# Reading a binding site on a RuvC-like resolvase: a methionine, a strand edge and two acids

The most distinctive residue of this site is a methionine on a loop. Its side chain is long, flexible and greasy, and it offers a binder something to cover without offering any charge to hold. Beside it run the strands of the target, a RuvC-like resolvase from Caudoviricetes, with acidic residues nearby.

Target sequence: MRVLALDPGKMTGWAYFIDGILISCGVIIDGRNGFIEWAKAQMPEHDVLVVESFIVEPSFVGTADASEVIGAAFALSDAPTKREQLRSAKATLVRGDQTKRFNWLRSKGFEGMTHELDAITHALLYYRAVGHKPTYLRYWA

Starting binder, a 65-residue minibinder: QRPRGLYFYSSDSDDADLRQQIDAILAANGMTEDDLGNTDGLSPDTRELLEYLVRRLRRRRRRRR

Here is the predicted structure of the unmutated complex.
Amino acid sequence: MRVLALDPGKMTGWAYFIDGILISCGVIIDGRNGFIEWAKAQMPEHDVLVVESFIVEPSFVGTADASEVIGAAFALSDAPTKREQLRSAKATLVRGDQTKRFNWLRSKGFEGMTHELDAITHALLYYRAVGHKPTYLRYWA
Amino acid sequence: QRPRGLYFYSSDSDDADLRQQIDAILAANGMTEDDLGNTDGLSPDTRELLEYLVRRLRRRRRRRR
């Protein structure tokens, strides 16, 4: 099961997993336009697209880069399964704050800047949510 | 103007790719390598990415010693 996970925004984090093993991850700059260029040239073939959802709060001031990237990802991905996951779901990976989550990820051998680690988080949450046993045993056993 | 092939970074990047990505980020922000000591004008995200790539390049050199 090949999973491509995205942390969308002006900088989009991405993480690509095959059967619960991280194959590659990275960062895409320049919002929607950068994402589209990456997708045309480099997007790996995947069975599942997972993206972090973007919810506009009434007090939000800024650009809609995340929404634009999410739309482009859904349009350009050929994955038969596409999922949005809440930003708040990241807090369920391990107990604690973001610092504990990133330290836990590093203890499992994951490296990356914030957006990459957030994309990795969403991929692992997807595997856990669907009951992918090899992935659960690898990281939570 | 968008530098070709510079919208993405991979965890499998070698030293040459990391250098290319660093140089592309600098160029996209009107900077050169001489400006690495003064990144205060960069957005927090851009600064984090740039610093991460530089740190990763340094760490690969140390692991070979």
């Amino acid at each position: 099961m090949r999973v491509l996970a995205l942390d969308p925004g002006k900088m989009t984090g991405w993480a690509y997993f095959i059967d619960g093993i991280l194959i590659s991850c990275g960062v895409i700059i320049d919002g929607r336009n950068g994402f589209i260029e990456w997708a045309k040239a480099q997007m790996p073939e995947h069975d599942v697209l997972v993206v972090e959802s973007f919810i506009v709060e009434p007090s939000f001031v800024g650009t809609a880069d995340a929404s634009e990237v999410i739309g482009a990802a859904f349009a350009l991905s050929d994955a038969p399964t596409k999922r949005e996951q809440l930003r708040s779901a990241k807090a369920t990976l391990v107990r604690g704050d973001q610092t504990k989550r990133f330290n836990w990820l590093r203890s499992k051998g994951f490296e990356g800047m914030t957006h990459e680690l957030d994309a990795i988080t969403h991929a692992l949450l997807y595997y856990r949510a669907v009951g992918h046993k090899p992935t659960y045993l690898r990281y939570w056993a | 103007q968008r530098p070709r092939g510079l919208y993405f970074y991979s965890s499998d990047s070698d030293d040459a790719d990391l250098r290319q990505q660093i140089d592309a980020i600098l160029a996209a922000n009107g900077m050169t390598e001489d400006d690495l000591g003064n990144t205060d004008g960069l957005s927090p995200d851009t600064r984090e990415l740039l610093e991460y790539l530089v740190r990763r390049l340094r760490r690969r050199r140390r692991r070979r010693r």

The methionine is the target's M113. The binder's helix 2 lies over it, with L49 and Y52 resting against it and E48 reaching both M113 and T114. The binder's strand 1 runs by the target strand that holds C25, V27 and I29. There, Y9 and S11 make backbone-to-backbone hydrogen bonds with V27 and C25. On helix 2, R59 forms a salt bridge with the target's E111.

Every structure here is computed, and so is every outcome: a change in binding means a change in how favorably a structure prediction model rates that variant's interface. Each step alters the best design so far, and its substitutions are kept only if the variant ranks higher.

## E48Y

Q: Position 48 is on the binder's helix 2. What happens when its glutamate becomes a tyrosine?

A: The variant ranks lower, so E48 stays. E48 lies against the target's M113 and hydrogen-bonds to T114, through both that residue's backbone and its side chain. The model cannot place Y48 with confidence. A likely reason is that tyrosine lacks the carboxylate that made those polar contacts.

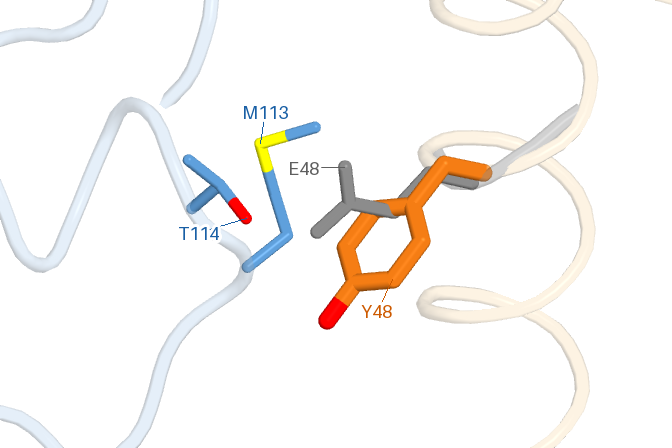
E48Y laid onto the earlier design's pose, with the old side chain gray, the new one orange and target residues M113 and T114 blue. Dashes in these pictures mark polar contacts in a single prediction; the discussion ignores those that don't recur across predictions.

## R59Y

Q: Further along helix 2, R59 becomes a tyrosine. How much does the design depend on this arginine?

A: Predicted binding is essentially unchanged, and the best design so far keeps R59. The salt bridge to the target's E111 disappears, and Y59 finds no lasting partner. Meanwhile the binder's R2 gains a salt bridge with the target's D30, which may offset the loss.

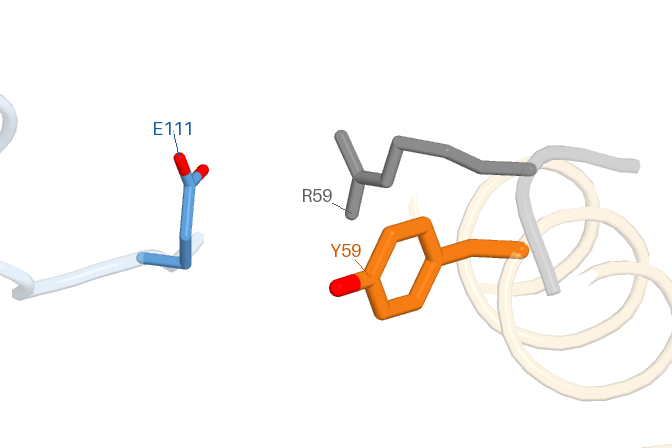
R59Y, shown with target residue E111.

## Y52K

Q: Y52 also sits on helix 2. Can a lysine take its place?

A: By the model, this variant is less likely to bind, and Y52 is retained. The tyrosine covers the target's G112 and M113, whereas K52 has no reliable position. Lysine has no aromatic ring to spread over the methionine, which probably matters here.

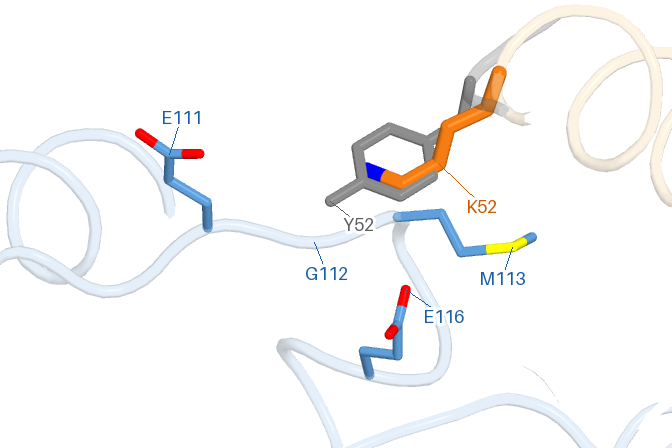
Y52K, shown with target residues E111, G112, M113 and E116.

## Y7N/S10V/E48R

Q: This step combines two substitutions on strand 1, Y7N and S10V, with E48R on helix 2. Does the trio help?

A: It ranks lower, and none of the three is carried forward. Y7 had rested on the target's E37, S10 had made only light contact near W14, S24 and C25, and E48 had held M113 and T114. All three new side chains are placed without confidence. Reversing the charge at 48 could plausibly disturb the contacts with T114, but the step cannot divide the blame.

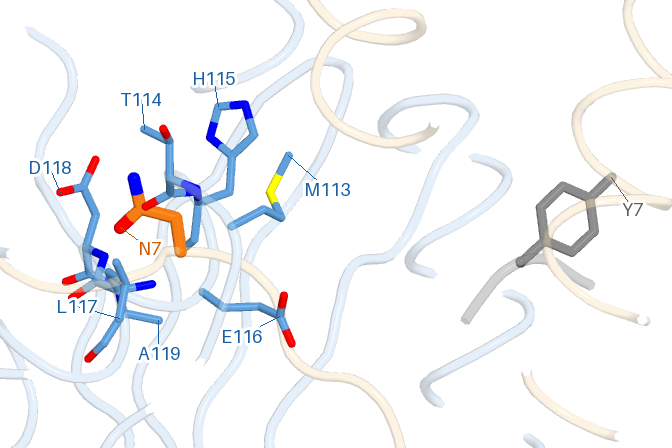
Y7N laid onto the earlier design's pose, with target residues M113, T114, H115, E116, L117, D118 and A119.

## L49K/R63Q

Q: Two helix 2 positions change together: L49 to lysine and R63 to glutamine. What should a charge at 49 do?

A: Predicted binding is reduced, so both original residues stay. L49 is nestled among the target's M11, V27 and M113, while R63 only grazes E111. Neither replacement is confidently placed. A charged lysine is a poor match for such a greasy pocket, although R63Q may contribute too.

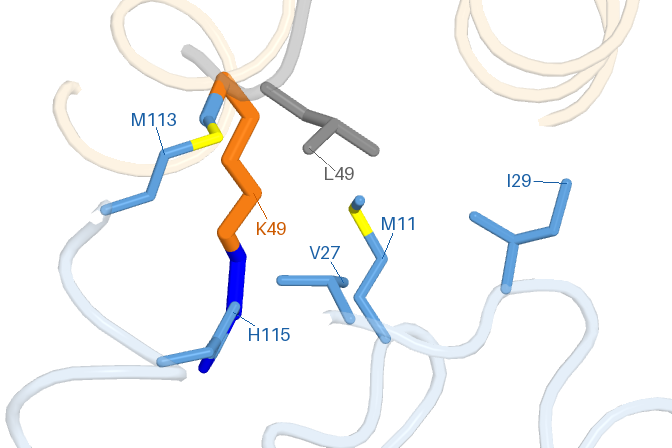
L49K, shown with target residues M11, V27, I29, M113 and H115.

## S10D/T46I

Q: S10 on strand 1 becomes an aspartate, and T46 on helix 2 becomes an isoleucine. Does an extra greasy side chain pay off?

A: The ranking hardly moves, and the best design so far stands. I46 now rests against the target's M11, which T46 had only brushed, but D10 has no stable contact and the whole pose shifts. Any benefit from the isoleucine may be cancelled elsewhere; the pair does not reveal which.

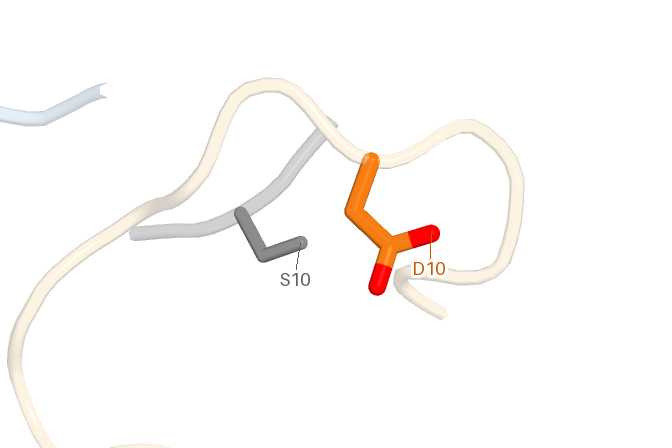
S10D, with the old binder laid onto the new pose; no target residue is close enough to be drawn.

## R2Q/S11D/E48S

Q: R2Q and S11D alter two loop positions, while E48S shortens a helix 2 side chain. Can the design absorb all three?

A: No: it ranks lower and is set aside. S11 had bonded to the target's C25 through its own backbone and also through its side chain. R2 had lightly met D30, and E48 had engaged M113 and T114. None of the replacements settles into a dependable position. Serine is shorter than glutamate and uncharged, a plausible part of the loss, but the three effects remain tangled.

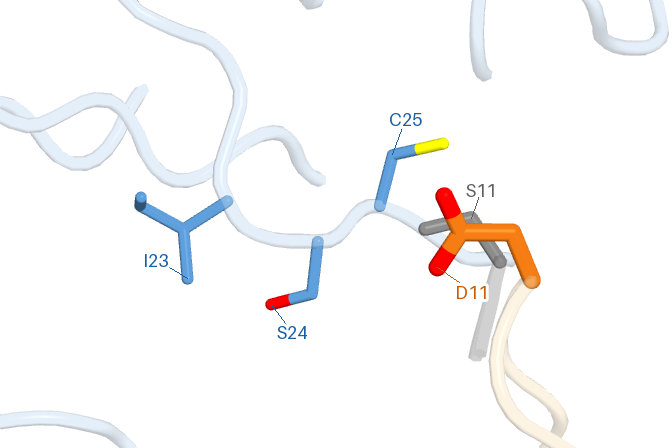
S11D, shown with target residues I23, S24 and C25.

## Y7N/E48M

Q: Y7N returns, now with E48M. Would a methionine at 48 suit a neighbor that is itself a methionine?

A: The model rates this pair as less likely to bind, and neither substitution is kept. Y7's contact with E37 and E48's contacts with M113 and T114 give way to uncertain placements. Methionine is greasy enough for M113 but cannot replace glutamate's charged group, a possible reason for the drop. Y7N may share in it.

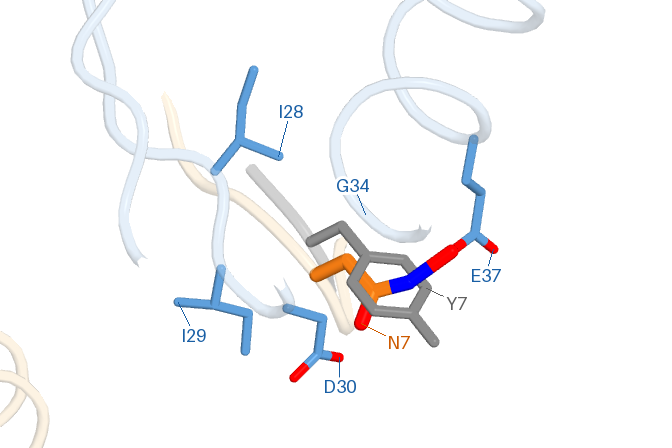
Y7N, shown with target residues I28, I29, D30, G34 and E37.

## E48K

Q: Here E48 alone becomes a lysine, a long side chain of opposite charge. Is length enough?

A: Apparently not: the variant ranks lower, and E48 remains. The contacts with M113 and T114 are no longer confidently modelled. Since this substitution stands alone, the loss belongs to it, and the missing carboxylate is again the simplest explanation.

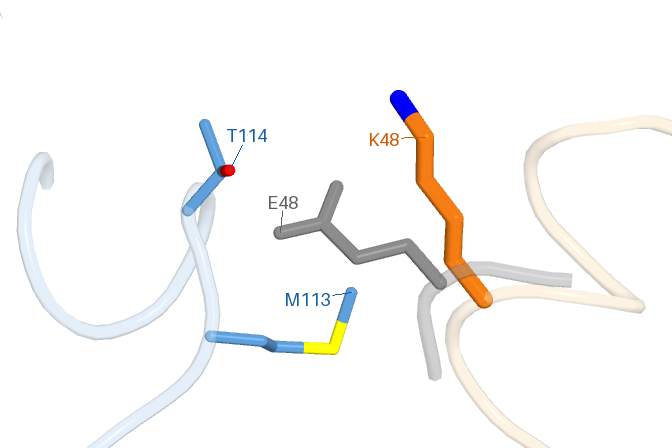
E48K, shown with target residues M113 and T114.

## Y9H/L49A

Q: Y9 on strand 1 becomes a histidine and L49 on helix 2 an alanine. What does trimming both surfaces do?

A: Predicted binding is reduced, and both residues are restored. Y9 lies over the target's G26 and E116 while its backbone bonds to V27; L49 fills space by M11, V27 and M113. Neither new residue has a trustworthy position. Both replacements are smaller, so lost coverage is a reasonable suspicion, with no way to apportion it.

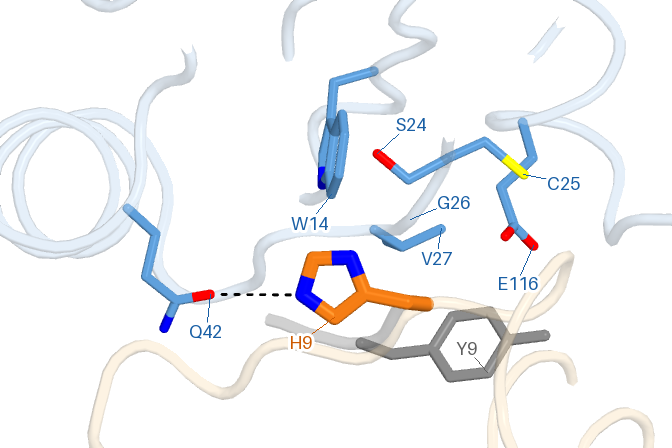
Y9H, shown with target residues W14, S24, C25, G26, V27, Q42 and E116.

## F8L/L49Y

Q: F8 on strand 1 becomes a leucine, while L49 on helix 2 becomes a tyrosine. Does moving bulk from one to the other work?

A: The result ranks lower, and the best design so far is unchanged. F8 had touched V27 only slightly; L49 had firmer contact with M11, V27 and M113. Both replacements are modelled without confidence. Tyrosine brings a polar hydroxyl and more bulk to a greasy spot, which may fit badly, though F8L could also be at fault.

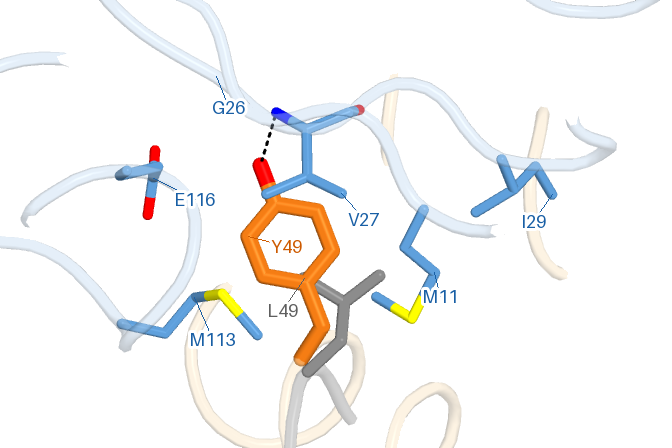
L49Y, shown with target residues M11, G26, V27, I29, M113 and E116.

## E48D/L49F/Y52K

Q: Three helix 2 residues change: E48D keeps the charge but shortens the side chain, L49F adds a ring, and Y52K removes one. How do they fare together?

A: They rank lower and are not adopted. The earlier contacts with M11, V27, G112, M113 and T114 are not confidently recovered by any of the three. Y52K already ranked lower alone, so it probably contributes here. That leaves E48D and L49F without a clear verdict.

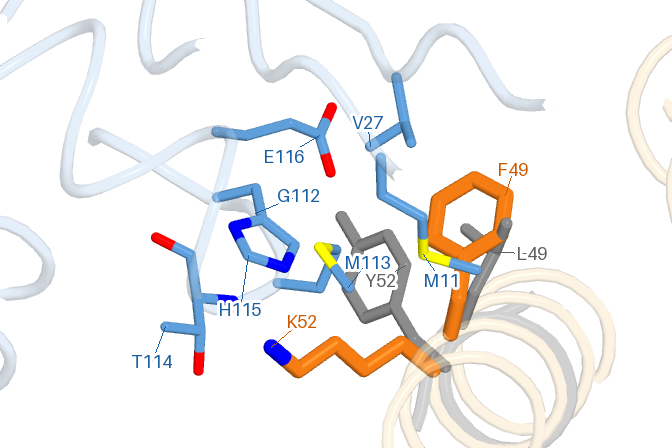
L49F and Y52K laid onto the earlier design's pose, with target residues M11, V27, G112, M113, T114, H115 and E116.

## A28R/R63A

Q: On helix 1, A28 becomes an arginine; on helix 2, R63 becomes an alanine. What could moving a positive charge achieve?

A: The variant ranks higher and becomes the best design so far, carrying both substitutions. A28 had no steady contact, whereas R28 forms a salt bridge with the target's D30. R63's light touch on E111 is lost, and F8 now rests against I28. Opposite charges meeting at D30 offer a sensible explanation, though the substitutions were not separated.

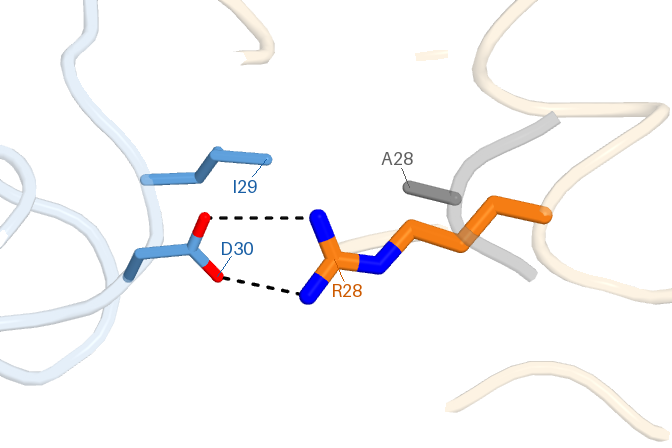
A28R, shown with target residues I29 and D30.

## D12N/I25L

Q: D12 in a loop becomes an asparagine, and I25 on helix 1 a leucine. Can such modest changes matter?

A: The pair ranks higher, and both are carried forward. Yet the contacts do not explain it. N12 still only skims the target's I23, and L25, like I25, has no steady partner. Y7's contact with I29 and the backbone hydrogen bonds from Y9 to V27 and S11 to C25 even drop out of the model.

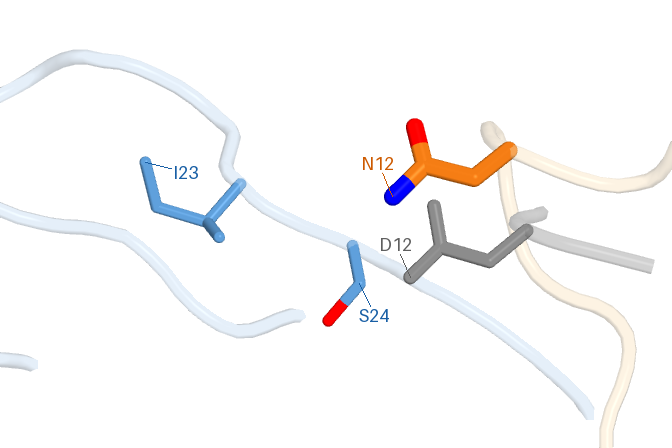
D12N, shown with target residues I23 and S24.

## D45I

Q: D45 on helix 2 becomes an isoleucine, exchanging a charge for a greasy side chain. Is that a good trade?

A: The variant ranks far lower, so D45 is kept. The aspartate had sat against the target's M11 and H115, with a hydrogen bond to H115. I45 cannot make that bond and is not confidently placed, a plausible cause of the large drop in this setting.

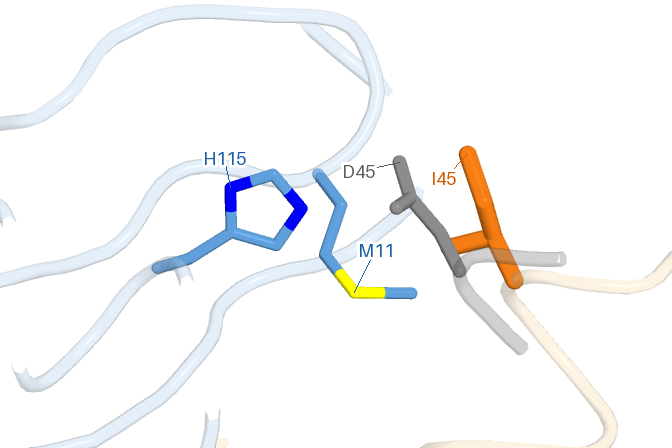
D45I, shown with target residues M11 and H115.

## S13M/D45I/L49F

Q: D45I is tried again, now with L49F on the same helix and S13M in a loop. Does the company change the answer?

A: This time the design ranks higher, and all three substitutions are adopted. The pose shifts: I45 meets K10 and M11, and F49 covers V27 and I29. Y7 and Y9 make backbone hydrogen bonds with I29 and V27, and Y7 also rests on I29. E48 loses its bonds to T114, R28 loses its contact with I29, and M13 has no steady partner. Greasy side chains at 45 and 49 may suit this new pose together, but the step does not show which partner makes I45 acceptable.

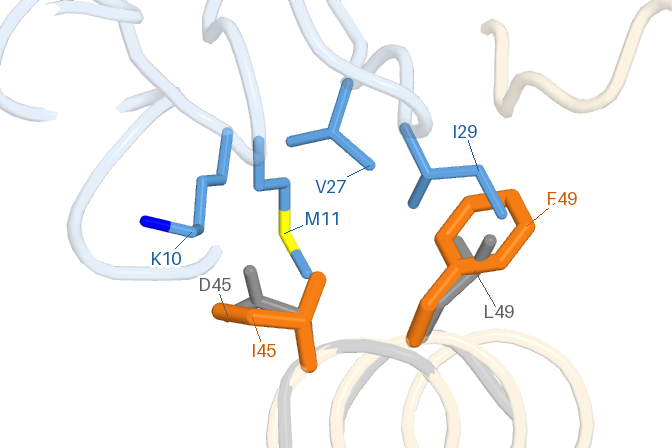
D45I and L49F, with the old binder laid onto the new pose and target residues K10, M11, V27 and I29.

## D23R/R65Q

Q: D23 on helix 1 becomes an arginine, and R65 in the terminal loop a glutamine. Neither original residue has a steady contact with the target. Is there anything to gain?

A: There is, by the model: the variant ranks higher and is carried forward. Neither new residue gains a steady contact either, so the interface gives no reason for the improvement.

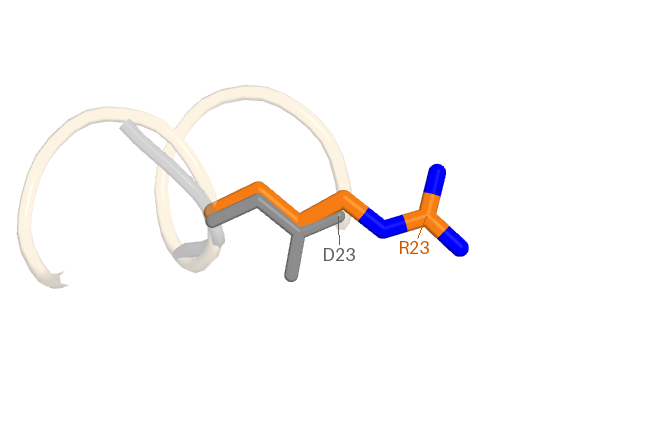
D23R; no target residue is close enough to be drawn.

## T46E

Q: T46 on helix 2 becomes a glutamate. In the current pose the threonine has no steady contact. Does the charge help or hurt?

A: Predicted binding is improved, and E46 is kept. The glutamate touches nothing steadily itself, but its neighbor I45 now also rests on the target's I29. How the substitution brings that about is not evident from the contacts.

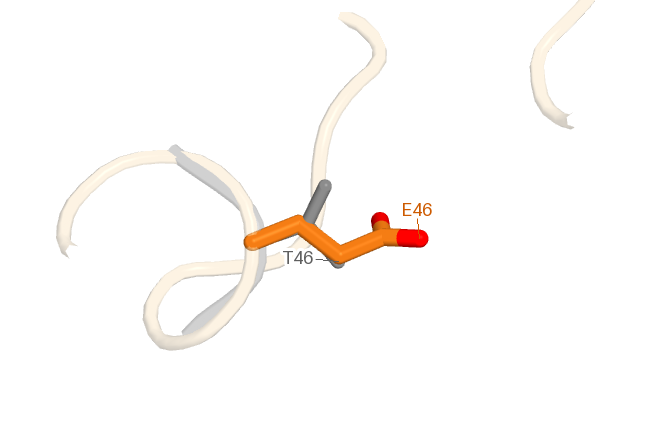
T46E; no target residue is close enough to be drawn.

## The design that results

The last variant is the best overall, and it ranks far higher than the starting design. Its interface is modelled with confidence.

Final sequence: QRPRGLYFYSSNMDDADLRQQIRALLARNGMTEDDLGNTDGLSPIEREFLEYLVRRLRRRRRARQ

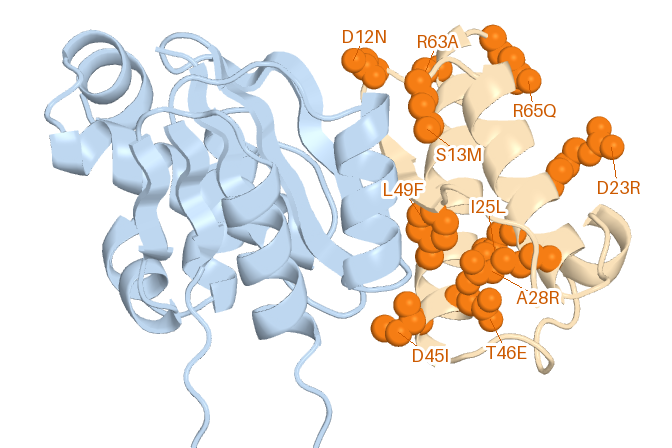
The whole final complex, with the target pale blue, the binder pale orange and the side chains that differ from the start as orange spheres.

## What this target wants from a binder

The predictions favor a strand paired with the target's exposed strand. In the final model, the backbones of Y7, Y9 and S11 bond to I29, V27 and C25. Still, one step ranked higher while losing such bonds, so they are not the whole story.

Helix 2 should bring greasy and aromatic surface. Y52 is well supported: lysine there ranked lower even alone, and the final tyrosine meets M113 and E116. At 49, lysine, alanine and tyrosine all ranked lower in combinations, while phenylalanine appeared in both a losing and a winning one. Isoleucine at 45 depends on context: it ranked far lower alone, then higher beside S13M and L49F.

Keep glutamate at 48. Every replacement tried ranked lower, and tyrosine and lysine did so alone. Its final contacts are with M11 and M113, so its value is not only the early bonding to T114.

Positive charge suits the acidic residues. R28 pairs with D30, and R56 and R59 pair with E111, though R59 proved replaceable in the starting context and R28 arrived together with R63A.

Above all, the predictions advise against putting lysine where a greasy or aromatic side chain covers the methionine, and against judging a substitution apart from its neighbors. Some gains, such as those with D12N/I25L and D23R/R65Q, have no visible cause at the interface and are best left as open questions.